# Side-chain changes in a nanobody modelled against a DUF5655 domain protein

The target is a DUF5655 domain-containing protein from Eubacteriales: MDETQTLALLAFFDGRPEEAALARALLGGILLALPETQVQVQKTQITLKHRHVFAALSLPRRSRDRKDHKLTLTLGLAHRLDSPRVDIATEPYPGRWTHHLLVSTPEDLDGQLLAWLQEAYAFAQSKR

The starting binder is a nanobody (VHH): EVQLVESGGGLVQAGGSLRLSCVASGITVSTSGLAWYRQPPGNERDWVATIIDSFINYADSVKGRFTVSRDNAKNTLYLQMNSLEPEDTATYYCWDFRNEIWGQGTLVTVSS

The two are predicted to dock like this:
């Protein structure tokens, strides 16, 4: 991430140093694993793009998850994930599943989560 | 103290194979986020491959020719390079993501 993106990230998490540190660690690992990812800091989320958005980081909706300094990782796949790690899964269109996962530590970015992110990354590239 | 020591580089003819080693100390290879980079003469370092836990990814230019693996007993990361091309000529580095530590590099020269 360049200096401008880093400053935008810190502003996004103003007053939330734990969340900022977690987001930086997660984004660093994702960029190491998937180096062509484009990161964009928006008003309510941080998007990850490979031609199209394949994932996003945001503050959790539930108060208890925010108090625990968790982040929500959202990723889109052509199928539903069958895993207890998935907090919410919705199918807004046939064959397009949106998954919300709660992430608490940098170690949550393990081989399984990276495999799902890589699949989402490939799915986004295949879209028109 | 974290140290990464690359070895196994040398001169090889196009179409040949080499295996590079990165011996680690101060970290555990099996639980670390590690990568291979290469620096062609006169150019910037280019990403080659990443291994994090069970996840492995490769640059498009090396997919199908290069393979990353670990030997946990030796605390060593490997890069098996097959079907080498002159464009693979570079100094190869291993890199530890968490500590932001580079090894010293090992030179690979692929001749026609």
């Amino acid at each position: 991430m360049d200096e401008t993106q880093t400053l935008a990230l810190l502003a996004f998490f103003d007053g939330r140093p734990e969340e900022a540190a977690l987001a930086r660690a997660l984004l660093g690992g994702i960029l190491l694993a998937l180096p062509e990812t484009q990161v964009q800091v928006q008003k309510t989320q941080i998007t990850l793009k490979h031609r199209h958005v394949f994932a996003a980081l945001s503050l959790p909706r539930r108060s208890r998850d925010r108090k625990d300094h968790k982040l929500t990782l959202t990723l889109g796949l052509a199928h539903r994930l069958d895993s207890p790690r998935v907090d919410i899964a919705t199918e807004p269109y046939p064959g397009r599943w949106t998954h919300h996962l709660l992430v608490s530590t940098p170690e949550d970015l393990d081989g399984q989560l990276l495999a799902w992110l890589q699949e989402a990354y490939a799915f986004a590239q295949s879209k028109r | 103290e974290v140290q990464l020591v690359e070895s196994g580089g040398g001169l090889v003819q196009a179409g040949g194979s080499l295996r590079l080693s990165c011996v680690a100390s101060g970290i555990t290879v099996s639980t670390s986020g590690l990568a291979w980079y290469r620096q062609p003469p006169g150019n910037e370092r280019d990403w080659v491959a990443t291994i994090i836990d069970s996840f492995i990814n490769y640059a498009d230019s090396v997919k199908g020719r290069f393979t990353v693996s670990r030997d946990n007993a030796k605390n060593t990361l490997y890069l098996q390079m097959n079907s080498l091309e002159p464009e693979d000529t570079a100094t190869y580095y291993c890199w530890d993501f968490r500590n932001e530590i580079w090894g010293q590099g090992t030179l690979v020269t692929v001749s026609s």

The site is largely helical and takes in target residues 24–35 and 106–118. At the outset, the binder's Thr50, Ile52, Trp95 and Phe97 surround target Leu32, while its Phe55 lies against target Ala33, Leu114 and Gln118. Residues are numbered sequentially along each chain, without an antibody numbering scheme.

Every structure and effect described here comes from computational prediction, and no binding was measured. Each mutant is built from, and compared with, the best design so far, called the current lead.

1. The swaps S54D, F55I, I56Y and F97V are together predicted to be strongly deleterious. In the current lead, binder positions 54 and 56 make little or no contact, whereas the Phe97 ring covers target Gly28, Gly29 and Leu32. The mutant has no reliable pose. Shrinking both this ring and Phe55 plausibly leaves hydrophobic surface uncovered.

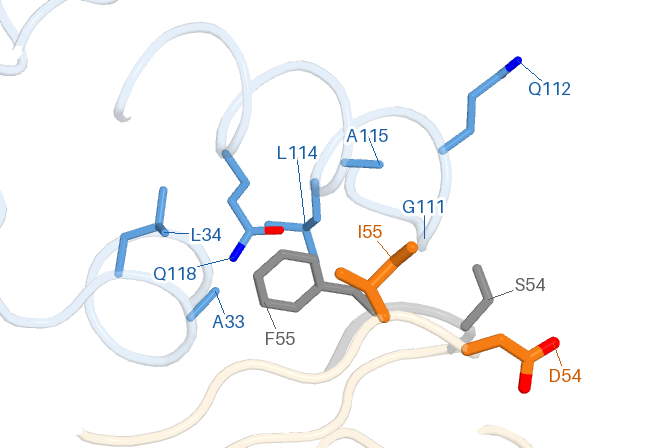
F55I and S54D, overlaid on the earlier pose near target Ala33, Gly111, Leu114 and Gln118, with old side chains gray, new ones orange and target residues blue. Throughout, dashed lines are the polar contacts of just the one model drawn; some don't hold up in repeat predictions, and the text doesn't count them.

2. With I52L and D53N, predicted affinity decreases sharply and the binder's position becomes uncertain. In CDR2, Ile52 touches target Leu32 and Leu114, and Asp53 hydrogen-bonds to the backbone of target Gly111. Asparagine should ease the like-charge approach to target Asp110, but it may not reproduce that bond. The two effects cannot be separated.

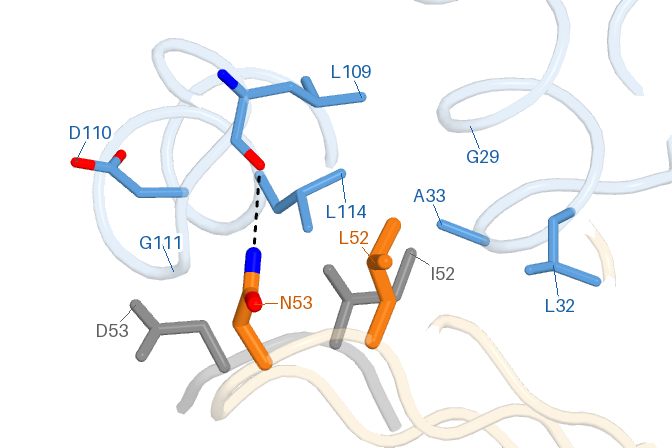
I52L and D53N beside target Leu32, Asp110, Gly111 and Leu114.

3. T50W with N57Y is predicted to be severely damaging. The binder's Thr50 and Asn57 hydrogen-bond to the backbone of target Leu32 and Ala33, respectively. Large rings probably cannot fit where these short polar groups approach the main chain, and no dependable complex emerges.

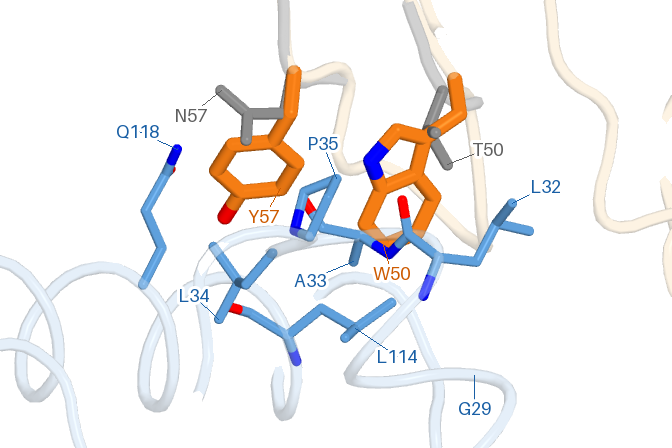
N57Y and T50W, overlaid on the earlier pose near target Leu32, Ala33 and Pro35.

4. Combining A35D and F55R brings a large decrease in predicted affinity, with no settled binding mode. The binder's Ala35, in CDR1, grazes target Leu32, and Phe55 rests on a mostly nonpolar patch. Both swaps put charge beside hydrophobic groups, where shedding water is likely to be costly.

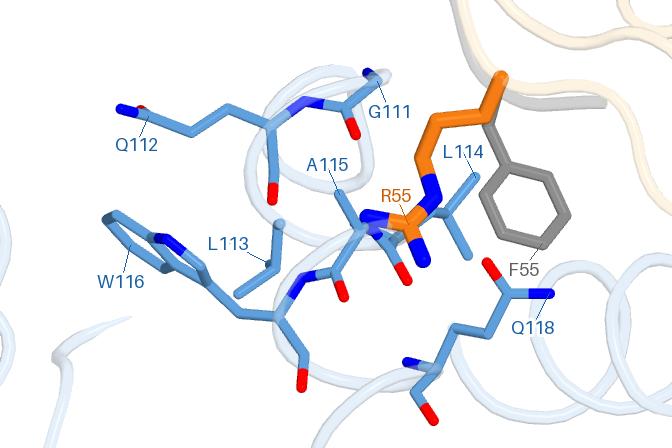
F55R, overlaid on the earlier pose near target Leu114, Ala115 and Gln118.

5. S54I and N57D are jointly predicted to be highly deleterious, and the binder cannot be placed with confidence. Its Ser54 only brushes target Gly111 and Gln112. The likelier cause is at position 57, because aspartate lacks the amide that lets asparagine donate a hydrogen bond to the backbone of target Ala33.

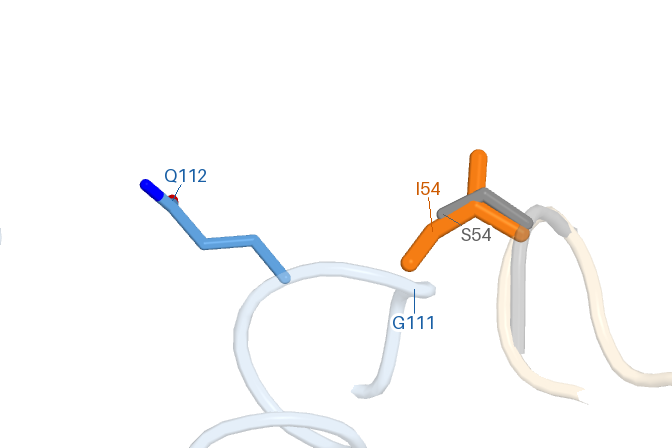
S54I, overlaid on the earlier pose near target Gly111 and Gln112.

6. For I52K with F97Y, predicted affinity falls steeply and no trustworthy pose remains. Tyrosine preserves the binder's ring over target Gly28 and Gly29, whereas lysine brings a charge between target Leu32 and Leu114. Chemistry points to the lysine as the problem, although neither swap is tested alone.

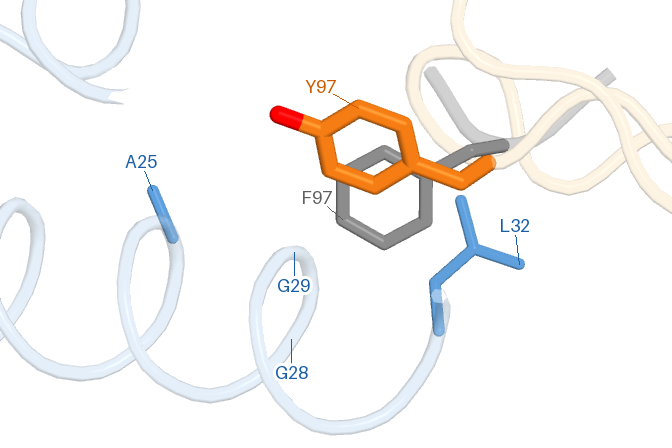
F97Y beside target Ala25, Gly28, Gly29 and Leu32.

7. The pair T50V and F97I is predicted to be very damaging, leaving the complex unresolved. Valine matches the shape of the binder's Thr50 but has no hydroxyl to bond with the backbone of target Leu32. Isoleucine may also lie less well than a flat ring on the glycine-rich helix face.

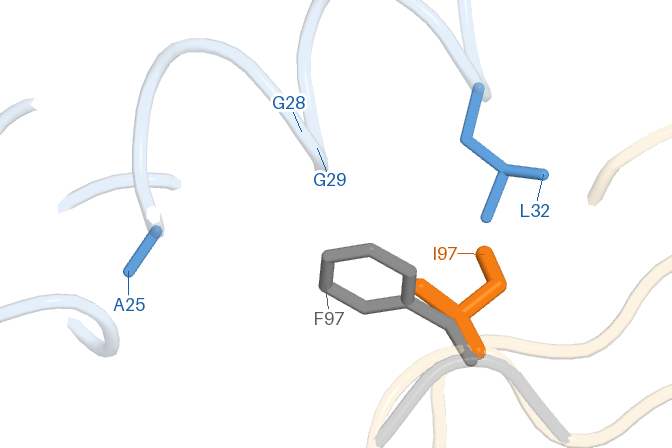
F97I, overlaid on the earlier pose near target Gly28, Gly29 and Leu32.

8. I52D with F97L greatly decreases predicted affinity. Aspartate replaces the binder's hydrophobic contact to target Leu32 and Leu114 with a carboxylate that has no evident partner. This could explain the lack of a credible pose, though losing the CDR3 ring at position 97 may contribute.

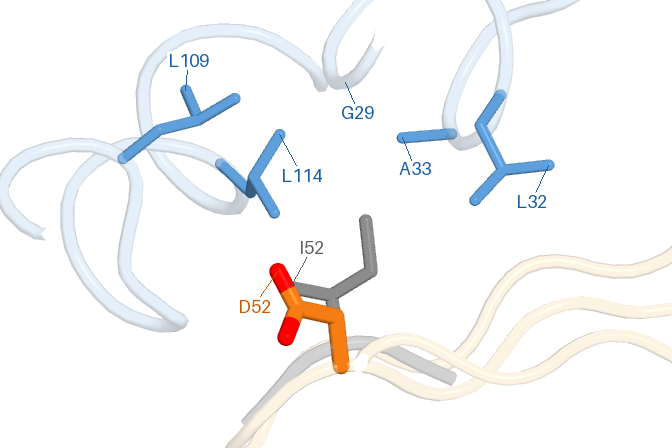
I52D, overlaid on the earlier pose near target Leu32, Leu109 and Leu114.

9. S54Y and F97T together are predicted to be strongly deleterious, and the binder finds no convincing placement. Tyrosine adds bulk where Ser54 skims target Gly111 and Gln112, while threonine offers less cover for target Gly28, Gly29 and Leu32. Crowding, lost contact or both may be responsible.

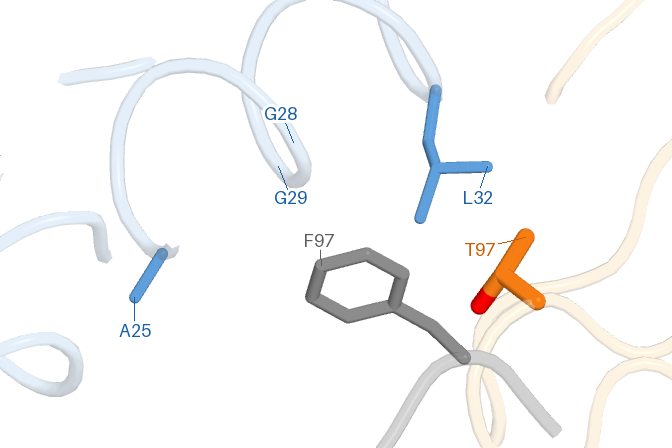
F97T beside target Gly28, Gly29 and Leu32.

10. The swaps S54T and I56T are predicted to be beneficial. The binder's Thr54 keeps the faint contact with target Gly111 and Gln112, and Thr56 just reaches target Gln118, where isoleucine had no steady partner. These marginal contacts do not explain the gain. Both threonines are carried forward in the new lead.

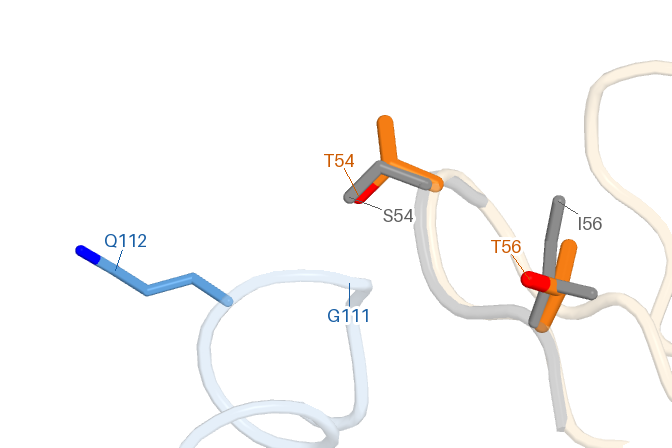
S54T and I56T, with target Gly111 and Gln112.

11. With I52D and F55N, predicted affinity drops far below that of the current lead. The binder's Ile52 and Phe55 both contact target Leu114, so the swaps replace two of its nonpolar partners with short polar groups. The absence of a reliable pose is consistent with this patch needing hydrophobic cover.

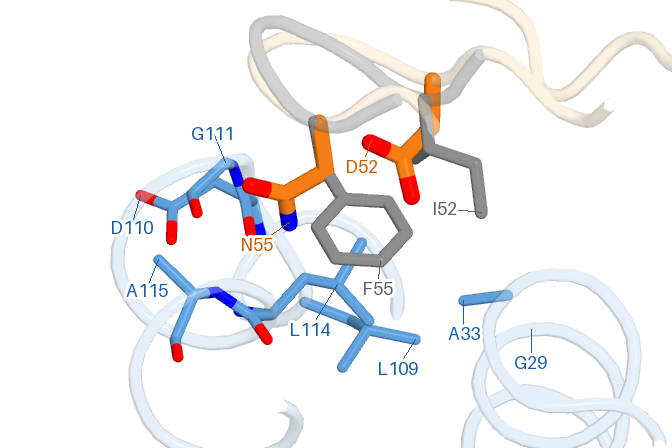
F55N and I52D, overlaid on the earlier pose near target Ala33, Leu109 and Leu114.

12. D53N paired with R98T is predicted to be severely damaging, with no well-defined complex. In the current lead, Arg98 forms a salt bridge with target Glu107, which threonine cannot make, and Asp53 bonds to the backbone of target Gly111. D53N is shared with mutant 2, suggesting that the aspartate matters despite its acidic neighbour.

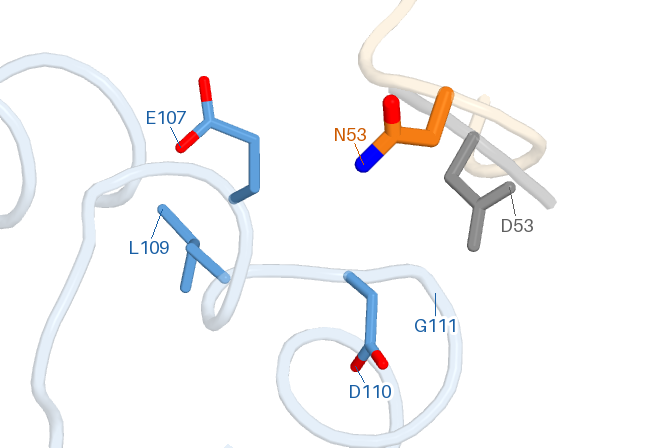
D53N beside target Glu107, Asp110 and Gly111.

13. T54H and F55W produce a large decrease in predicted affinity. The binder adopts a different pose, in which Trp55 meets target Pro92, Tyr93 and Pro94 and His54 has no stable partner. The larger side chains may not fit the original site around target Gly111 and Leu114.

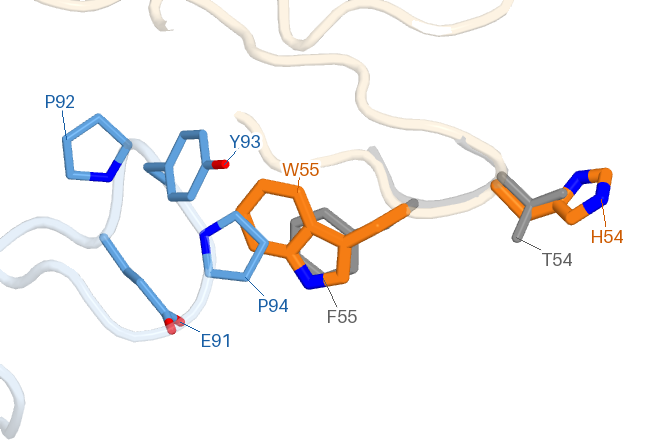
F55W and T54H, with the binders superimposed, near target Pro92, Tyr93 and Pro94.

14. L34F with R98H is predicted to be neutral, so the current lead stands. The binder's Phe34 grazes target Leu32 as leucine did, and His98 loses the salt bridge to target Glu107. Elsewhere, binder Trp95 regains contact with target Leu32, and binder Asp53 no longer lies close to target Asp110. The bridge appears dispensable or compensated, which adds to the suspicion of D53N in mutant 12.

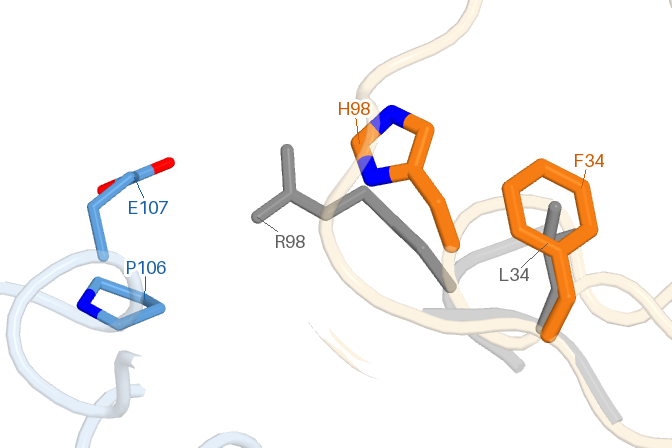
R98H and L34F, with target Pro106 and Glu107.

15. The combination G33P, T50N, D53S and F55Y is predicted to be highly deleterious and yields no dependable pose. It alters the binder's hydrogen-bonding partners for target Leu32 and Gly111, adds a hydroxyl to the ring beside target Leu114, and constrains CDR1 with proline. No single cause can be assigned.

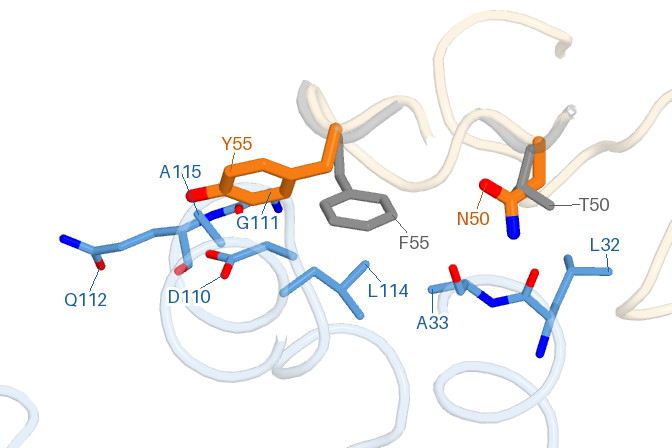
F55Y and T50N, overlaid on the earlier pose near target Leu32, Ala33 and Leu114.

16. With S32A, A35G, I52L and F97S, predicted affinity increases, and all four swaps enter the new lead. The binder's Ala32 makes no steady contact, Gly35 largely releases target Leu32, and Ser97 retains only that leucine. Binder Leu52 shifts from it to target Gly29 and Leu109 while keeping Leu114. Meanwhile, framework Tyr37 reaches target Leu32 and binder Glu100 forms a salt bridge with target Arg24. Removing bulk may let the binder settle differently; neither Ile52 nor a ring at 97 is indispensable in this setting.

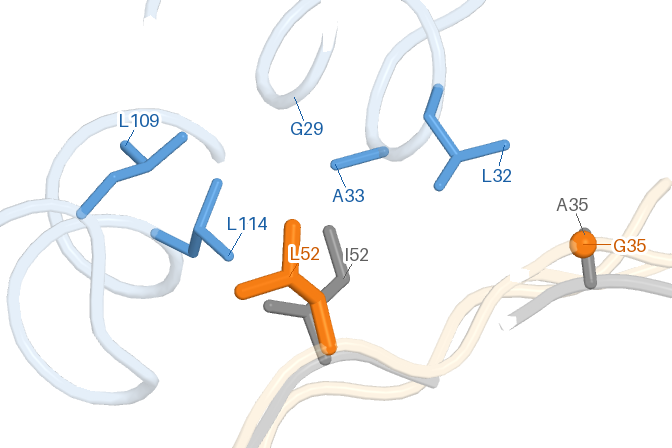
I52L and A35G beside target Gly29, Leu32, Leu109 and Leu114.

17. L52I and S97Y are predicted to be strongly advantageous, and this mutant becomes the current lead. The binder's Ile52 recovers target Leu32 while keeping Gly29 and Leu114, and Tyr97 extends across target Ala25, Gly28, Gly29 and Leu32. Binder Trp95 and Arg98 also gain contact with target Leu32 and Glu107, respectively. Glycines leave a helix face open to a flat ring, which probably suits tyrosine, though the credit belongs to the pair. The result also points to I52K as the liability in mutant 6.

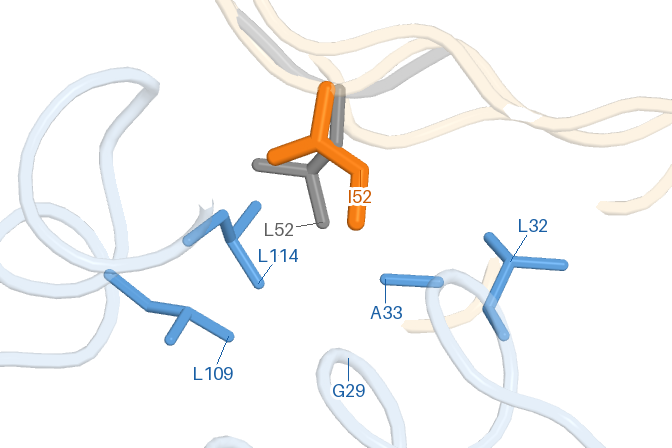
L52I beside target Gly29, Leu32 and Leu114.

18. A32S, G35A, I52F and T54S together decrease predicted affinity, and none is kept. Binder positions 32 and 54 remain peripheral. Ala35 presses on target Leu32, while Phe52 trades that residue for target Leu109. The binder also loses the Tyr37 contact and Trp47 backbone hydrogen bond to target Leu32, and Tyr97 no longer reaches target Ala25. Added bulk at 35 and 52 may hold the surfaces apart.

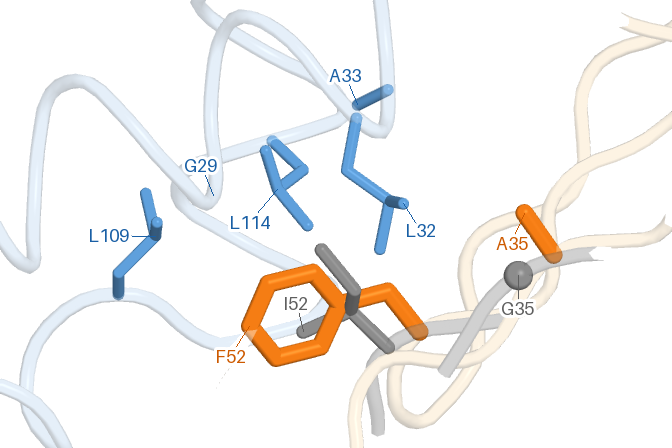
I52F and G35A beside target Gly29, Leu32, Leu109 and Leu114.

The best design overall is mutant 17, which carries S32A, A35G, S54T, I56T and F97Y. It has a confidently modelled interface and a predicted affinity far above that of the starting nanobody.

Its sequence is: EVQLVESGGGLVQAGGSLRLSCVASGITVSTAGLGWYRQPPGNERDWVATIIDTFTNYADSVKGRFTVSRDNAKNTLYLQMNSLEPEDTATYYCWDYRNEIWGQGTLVTVSS

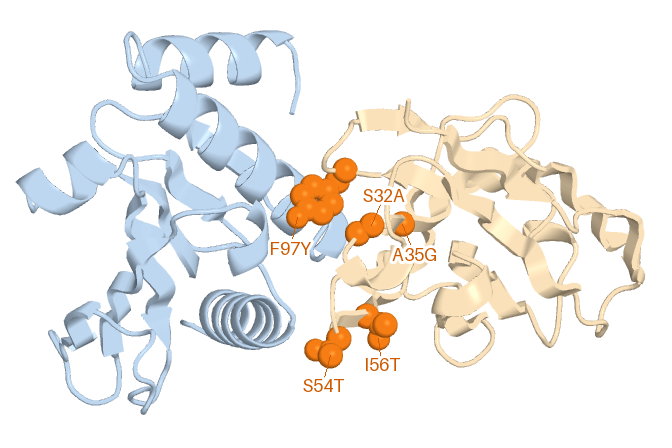
The whole final complex, with the target pale blue, the binder pale orange and side chains that differ from the start as orange spheres.

The predictions favor a binder that encloses target Leu32 and covers the neighbouring nonpolar surface. Tyr37, Thr50, Ile52, Trp95 and Tyr97 surround that leucine, with Gly35 apparently leaving room. Position 52 is best served by a branched aliphatic side chain, position 55 by phenylalanine against target Leu114, and position 97 by a flat ring over target Gly28 and Gly29. Binder Trp47, Thr50, Asp53 and Asn57 anchor the target backbone through hydrogen bonds. At the rim, the models favor small threonines at 54 and 56, and place Arg98 and Glu100 opposite target Glu107 and Arg24, although the Arg98 bridge seems optional.

Because swaps always come in groups, the cautions are inferences. The predictions argue against charge at binder positions 35, 52 and 55, large rings at 50, 54 and 57, and replacing Asp53 merely to relieve its apparent repulsion from target Asp110.